Nanobody mutants against a Lamiales S-protein homolog

Target, an S-protein homolog from Lamiales: MKSHPIIETSLLLILLNGFITTPFVYSLTLFDCKIFLVNTSTKQTLSAHCQSTGEDVGKFTIAPKGSASFLSHVLVKRKTVASCSMTLGNLHGDFNVFDWDRDKGRCADNICMWQISEDGLSLLINNEQYVLQFRWP

Starting nanobody (VHH): EVQLVESGGGLVKPGGSLRLSCAASGFTFSDYEMFWFRQAPGKEREFVSAIFQSGDALYADSVKGRFTISRDNAKNSLYLQMNSLRAEDTAVYYCVTQPSLRTNSRLYWGQGTLVTVSS

Here is the predicted structure of the unmutated complex.
Amino acid sequence: MKSHPIIETSLLLILLNGFITTPFVYSLTLFDCKIFLVNTSTKQTLSAHCQSTGEDVGKFTIAPKGSASFLSHVLVKRKTVASCSMTLGNLHGDFNVFDWDRDKGRCADNICMWQISEDGLSLLINNEQYVLQFRWP
Amino acid sequence: EVQLVESGGGLVKPGGSLRLSCAASGFTFSDYEMFWFRQAPGKEREFVSAIFQSGDALYADSVKGRFTISRDNAKNSLYLQMNSLRAEDTAVYYCVTQPSLRTNSRLYWGQGTLVTVSS
Repeated sequence: MKSHPIIETSLLLILLNGFITTPFVYSLTLFDCKIFLVNTSTKQTLSAHCQSTGEDVGKFTIAPKGSASFLSHVLVKRKTVASCSMTLGNLHGDFNVFDWDRDKGRCADNICMWQISEDGLSLLINNEQYVLQFRWP
Repeated sequence: EVQLVESGGGLVKPGGSLRLSCAASGFTFSDYEMFWFRQAPGKEREFVSAIFQSGDALYADSVKGRFTISRDNAKNSLYLQMNSLRAEDTAVYYCVTQPSLRTNSRLYWGQGTLVTVSS
């Protein structure tokens, strides 16, 4: 069984061969974005409980310097947001670790790579630089 | 001074294999994430694989199952075993690290090694 890299063919065949307008009403996956959570604390365990577009994608317990990942399916007709409730030692917060409108121009290769530490959450921007996006509340 | 020196690139036929190496110096190798990126002619740099301090590995979907990243902390070396090579894998391959965990830190890139997959 193939993954969701391609739009369903039955209705899209009409569009790909010359349509300029697209009256489609579909719940199709445009692509998957992979969300990586890297715990860069040297001492504290990171707990994260995440949802993507309202679906529970799991709870992760991430040892110091460890990592975890999940997929966020970017859909044609739905706002795509992934959020995580996180705990690092005594620090707690809820963060949108993916937001299609925010991140489509800065997560390269359909990968959003986050470093989480006592300083906050930093995102790798365009495969060039980690930039702090959120502090702990 | 941080140095990353890639080697092992070359010409290979489709379906063949290559092993890339990266010799690292100037930082405590075992403390940092290591990456392989690649850049095909006329294309932007593309993520290939990462290996974290824990030894956990991450792969781009296009290479998963064909490429294997590994590290040898005793030798300060990063490796990429590339099997079942395809023409699409033709690119300059870069060893990359983040040699500082300070806020807003930039990735540091090696010079690259060319892999050409052609009949």

The site lay mostly on the target's β-strands. The binder's CDR3 ran along target residues Glu128 to Leu132, pairing backbone to backbone, and also reached Gln115. CDR1, CDR2 and part of the framework covered a target surface that included Lys34, Phe36, Val38, Lys65, Ile111 and Met113. Numbering is sequential along each chain and follows no antibody scheme.

No measurements stand behind these structures or binding outcomes; all are predictions. Each mutant was built on and compared with the parent sequence, meaning the best design at that point. Mutations always refer to the binder.

1. Mutant Q98D/R106P. Predicted outcome: a large loss of affinity. In the parent sequence, Gln98 hydrogen-bonded to target Gln115 and rested against Tyr130, while binder Arg106 lay against target Gln129. The mutant could not be placed reliably, so its contacts were unknown. Aspartate is shorter than glutamine and charged, and proline could distort the paired CDR3 backbone, so either might have been responsible.

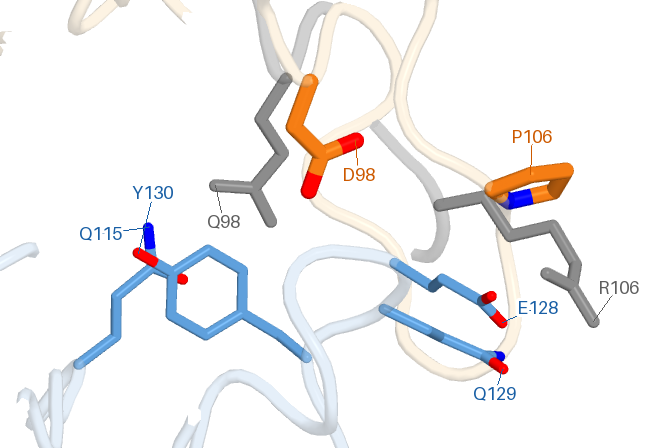
Q98D/R106P laid onto the parent's pose near target Gln115, Gln129 and Tyr130, with old side chains gray, new ones orange and target residues blue. In every panel, a dashed line is a polar contact in that particular model; a bond that most other predictions lack is treated as absent in the text.

2. As for L58F/Q98D, the binder was predicted to bind far worse. Its Leu58 had touched target Phe36, and its Gln98 had met target Gln115 and Tyr130, but the mutant gave no dependable pose for comparison. Suspicion fell on Q98D, shared with the previous mutant, although neither pair isolated it.

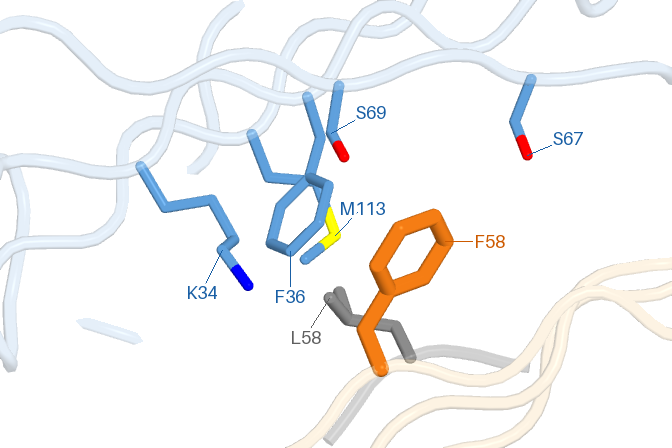
L58F with target Lys34, Phe36, Ser67 and Met113.

3. In the T103P mutant, predicted recognition of the target was better. Binder Thr103 had packed against target Leu132; proline kept that contact and added Asp119. Binder Arg106 also gained a hydrogen bond to target Gln129. Proline restricts the backbone and may have suited this stretch of CDR3, or removing threonine's branched, polar side chain may itself have helped. T103P was carried forward.

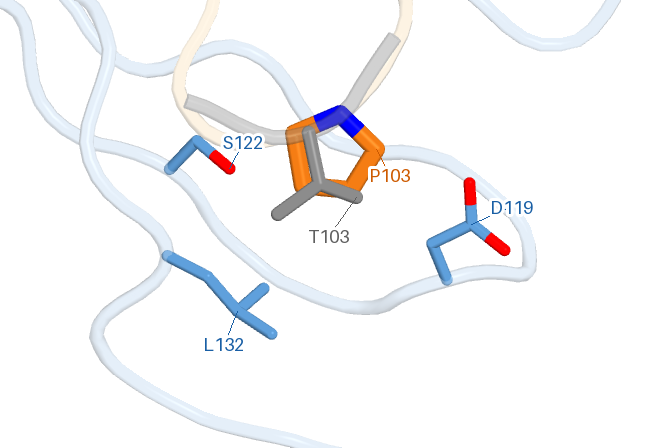
T103P with target Asp119, Ser122 and Leu132.

4. Mutant Q53V/L58F. Predicted outcome: a gain of affinity. Both new residues kept their predecessors' partners, Val53 against target Lys65 and Phe58 against target Phe36. Binder Leu107 picked up target Asn127, while binder Glu33 lost its hydrogen bonds to target Gln115 and Tyr130. Packing between two aromatic rings was a plausible benefit, but the credit could not be divided. Both mutations entered the parent sequence.

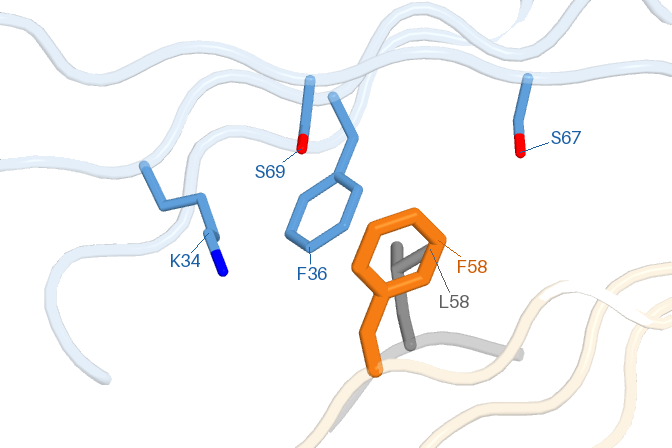
L58F with target Lys34, Phe36, Ser67 and Ser69.

5. With Q98T, the modelled binder ended up binding worse. Threonine still lay against target Tyr130 but lacked glutamine's hydrogen bond to target Gln115. Its hydroxyl sits close to the backbone and probably could not span the gap. Gln98 was retained.

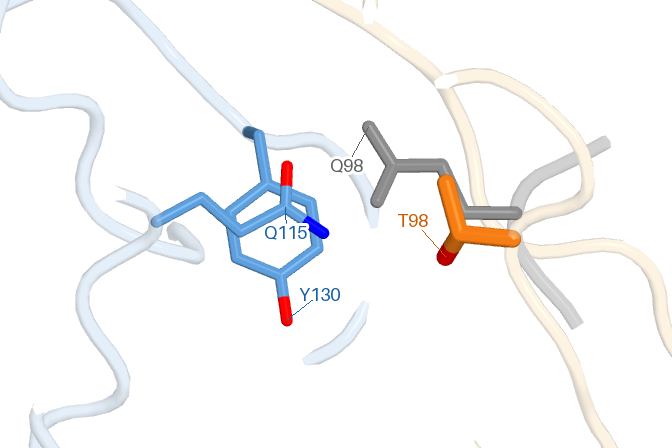
Q98T with target Gln115 and Tyr130.

6. In the N104Y mutant, computed recognition was far poorer. Binder Asn104 had made backbone hydrogen bonds with target Gln129 and Tyr130, and had also bonded to the backbone of target Leu132. No trustworthy pose emerged with tyrosine, whose bulky ring probably could not replace a small amide so close to the target's main chain.

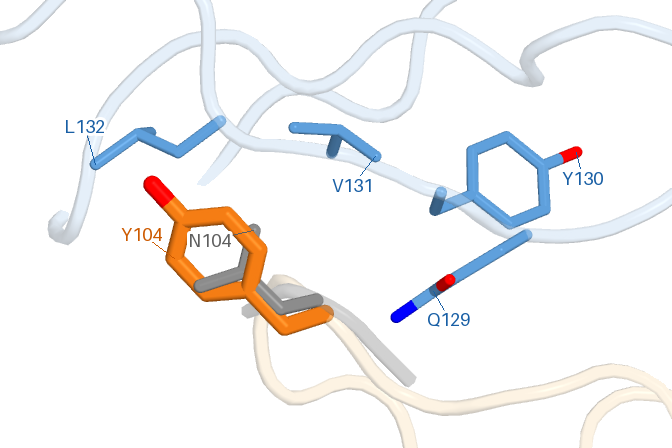
N104Y with target Gln129, Tyr130, Val131 and Leu132.

7. Mutant P99D. Predicted outcome: a large gain of affinity. Neither proline nor aspartate at this CDR3 position made a lasting contact with the target, and binder Asp31 lost its salt bridge to target Lys65. The contacts therefore did not explain the result. One possibility was that releasing proline's backbone constraint let the loop settle more comfortably. P99D joined the parent sequence.

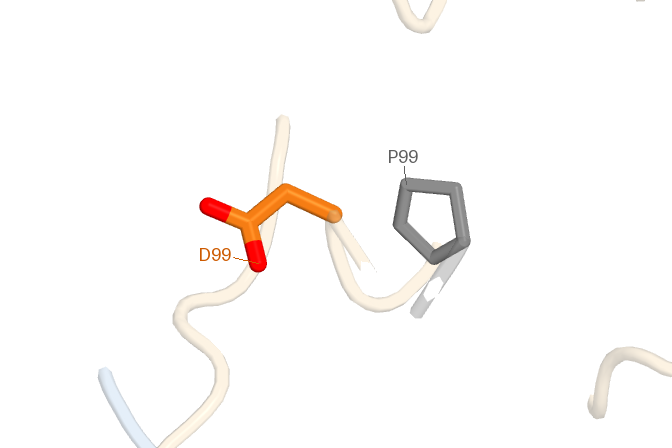
P99D, with no target residue near enough to be drawn.

8. As for P103K/R106N, the binder was expected to bind far worse. Lys103 kept proline's contact with target Asp119 and added a backbone hydrogen bond to Ser122, but brought a positive charge near target Arg135. Binder Asn106 preserved the hydrogen bond to target Gln129 without arginine's packing. Repulsion, lost packing or both may have outweighed the additions, which included a salt bridge from binder Arg45 to target Glu128 and a hydrogen bond from binder Asp56 to target Ser67.

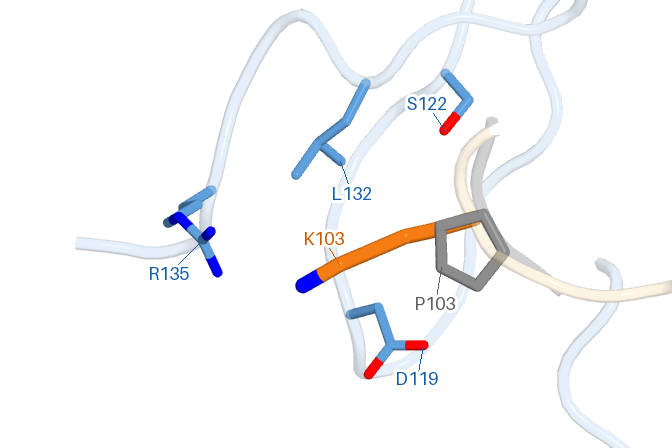
P103K with target Asp119, Ser122, Leu132 and Arg135.

9. In the Q98E mutant, predicted recognition was much poorer. Like glutamine, glutamate hydrogen-bonded to target Gln115 and lay against Tyr130. Elsewhere, binder Phe47 lost its packing with target Asp109, and binder Phe58 lost target Lys34 and Ile111, although binder Phe52 gained target Ser67. Since glutamate and glutamine have nearly the same shape, the likely cost was a negative charge partly shielded from water. That reading also fitted both Q98D mutants.

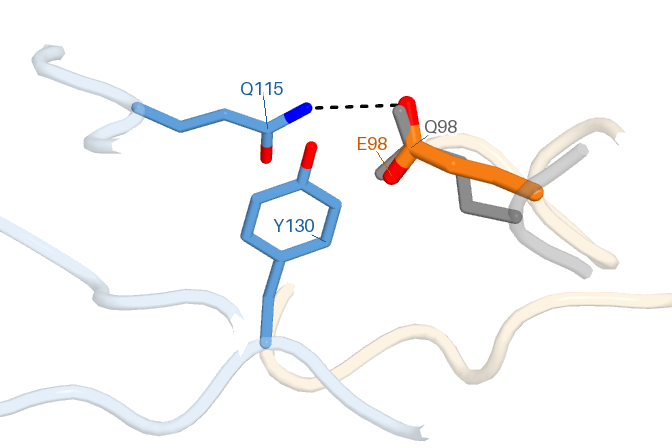
Q98E with target Gln115 and Tyr130.

10. Mutant N104Y, this time on the parent sequence carrying Asp99. Predicted outcome: a large loss of affinity. Asparagine's hydrogen bonds to target Gln129 and Leu132 disappeared, tyrosine found no stable partner, and the binder shifted to a different pose. The improved parent evidently could not accommodate the ring either.

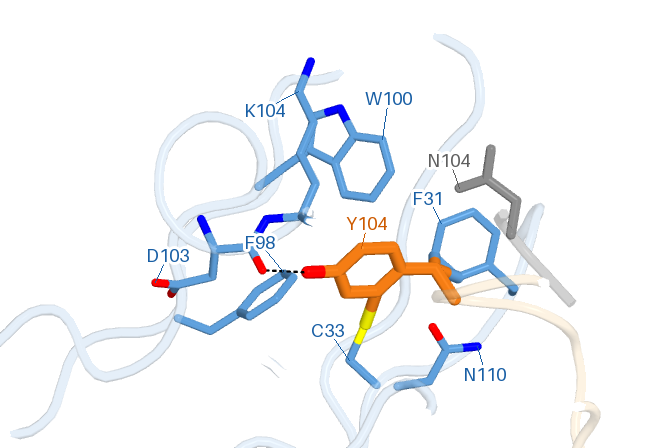
N104Y, with the parent binder laid onto the mutant's pose near target Phe31, Phe98, Trp100 and Asp103.

11. With D56E/R106S, the binder ended up with far weaker predicted binding. Its Asp56, in CDR2, had only grazed target Ser67, whereas its Arg106 had both packed against and hydrogen-bonded to target Gln129. Shortening the arginine seemed the likelier cause, but the mutant's placement was uncertain and the two mutations were not separated.

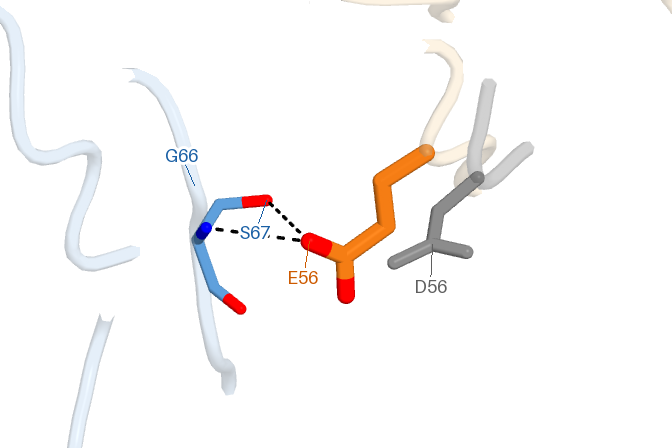
D56E with target Gly66 and Ser67.

12. In the F35I mutant, modelled recognition was far poorer. Binder Phe35, in CDR1, had made only glancing contact with target Met113 and Tyr130, and isoleucine made none that persisted. So small a change in contacts hardly accounted for the loss. The ring may have supported neighbouring binder residues or the shape of CDR3.

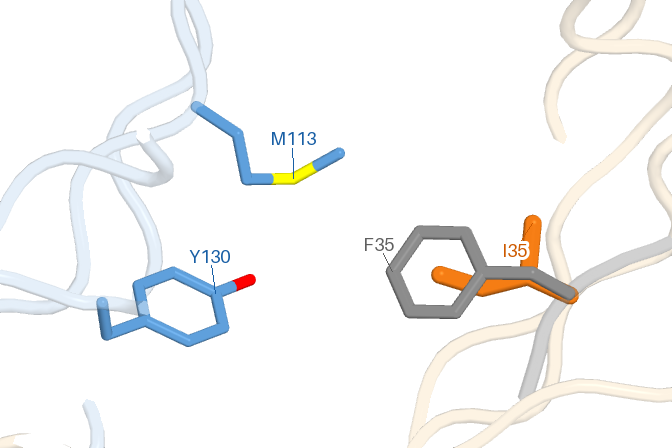
F35I with target Met113 and Tyr130.

13. Mutant P103A. Predicted outcome: essentially no change in affinity. Alanine gave up proline's contact with target Asp119 and formed no steady replacement. This suggested that neither that contact nor the rigid ring was essential in this parent, and that a compact, nonpolar residue was enough. Pro103 stayed.

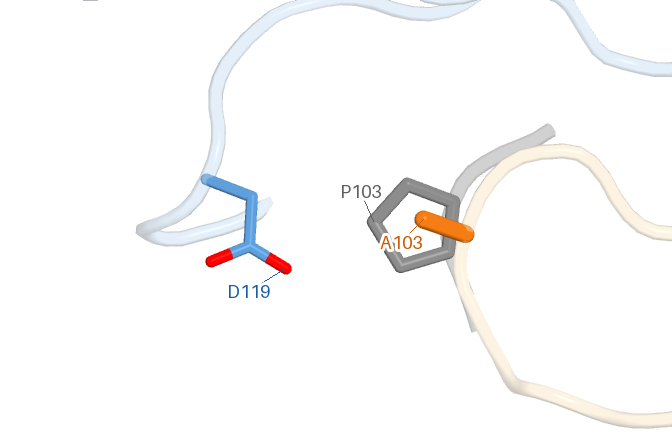
P103A with target Asp119.

14. As for F52L/L107I, the binder was computed to bind far worse. Its Phe52 had covered the hydrophobic patch of target Phe36, Val38 and Met113. Its Leu107 had nestled against target Leu124, Asn127 and Glu128, pairing backbones with Glu128. The mutant had no reliable pose. Leucine may have covered the patch less fully, or isoleucine's branching near the backbone may have spoiled the fit at 107.

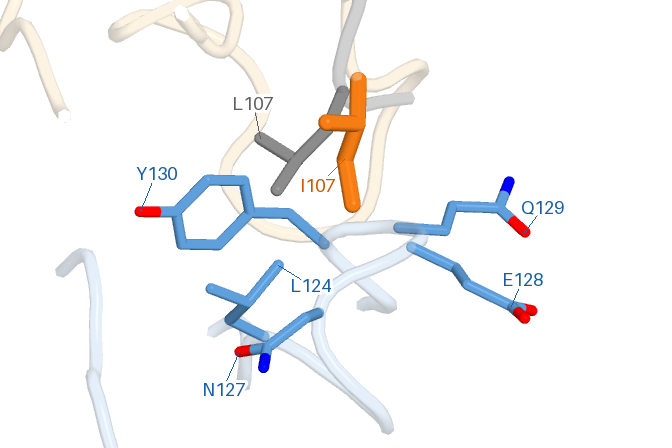
L107I laid onto the parent's pose near target Leu124, Asn127, Glu128 and Tyr130.

15. In the D56S mutant, predicted recognition was about the same. Serine brushed target Ser67 as lightly as aspartate had, suggesting that this peripheral position did not need a negative charge. The parent sequence was kept.

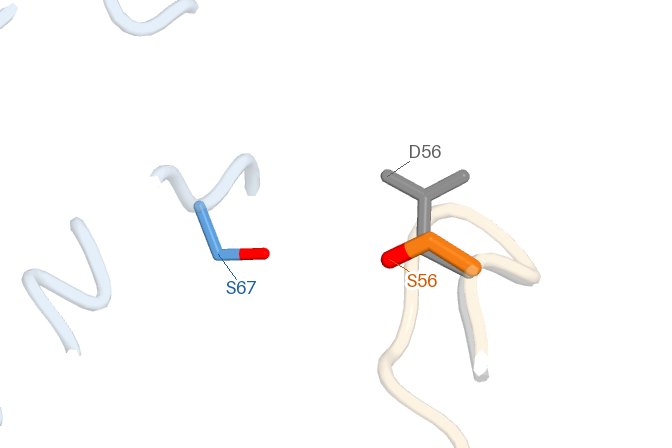
D56S with target Ser67.

The best design overall was mutant 7, which carried Q53V/L58F/P99D/T103P. It was predicted to bind far better than the starting nanobody, and its interface was modelled with confidence.

Final sequence: EVQLVESGGGLVKPGGSLRLSCAASGFTFSDYEMFWFRQAPGKEREFVSAIFVSGDAFYADSVKGRFTISRDNAKNSLYLQMNSLRAEDTAVYYCVTQDSLRPNSRLYWGQGTLVTVSS

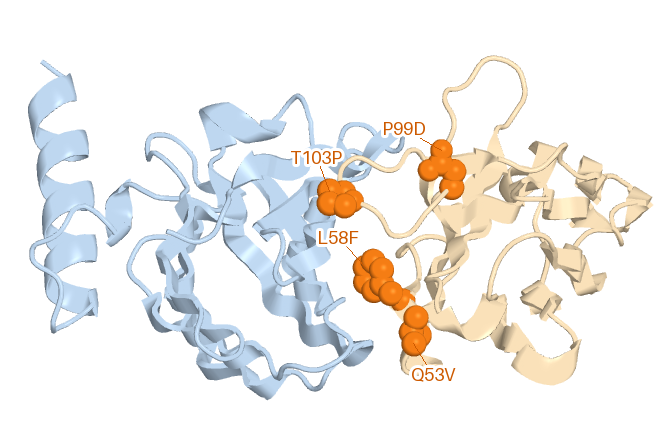
The whole final complex, with the target pale blue, the binder pale orange and the side chains that differ from the start as orange spheres.

The predictions favored a binder whose CDR3 paired with the target strand from Glu128 to Leu132, using the backbones of binder Ser105 and Leu107. The clearest side-chain preferences were the small amide of Asn104, bonded to the target backbone, and Gln98, uncharged and long enough to reach target Gln115. The long side chain of Arg106 and the hydrophobic Leu107 added packing along this strand, though they were replaced only in double mutants.

Across the neighbouring hydrophobic surface, the favored design used aromatic rings: binder Phe47, Phe52 and Phe58 together covered target Phe36, Val38, Ile111 and Met113. Phe58 was beneficial as a pair with Val53, which lay against target Lys65. The predictions also strongly preferred phenylalanine to isoleucine at binder position 35 and aspartate to proline at 99, despite little or no direct contact. Position 103 accepted proline or alanine, and position 56 aspartate or serine.

The binder changes to avoid, by these predictions, were an acidic or shortened side chain at 98, a bulky ring at 104 and loss of the ring at 35. Less certainly, they also argued against replacing Arg106 or putting a positive charge at 103, close to target Arg135.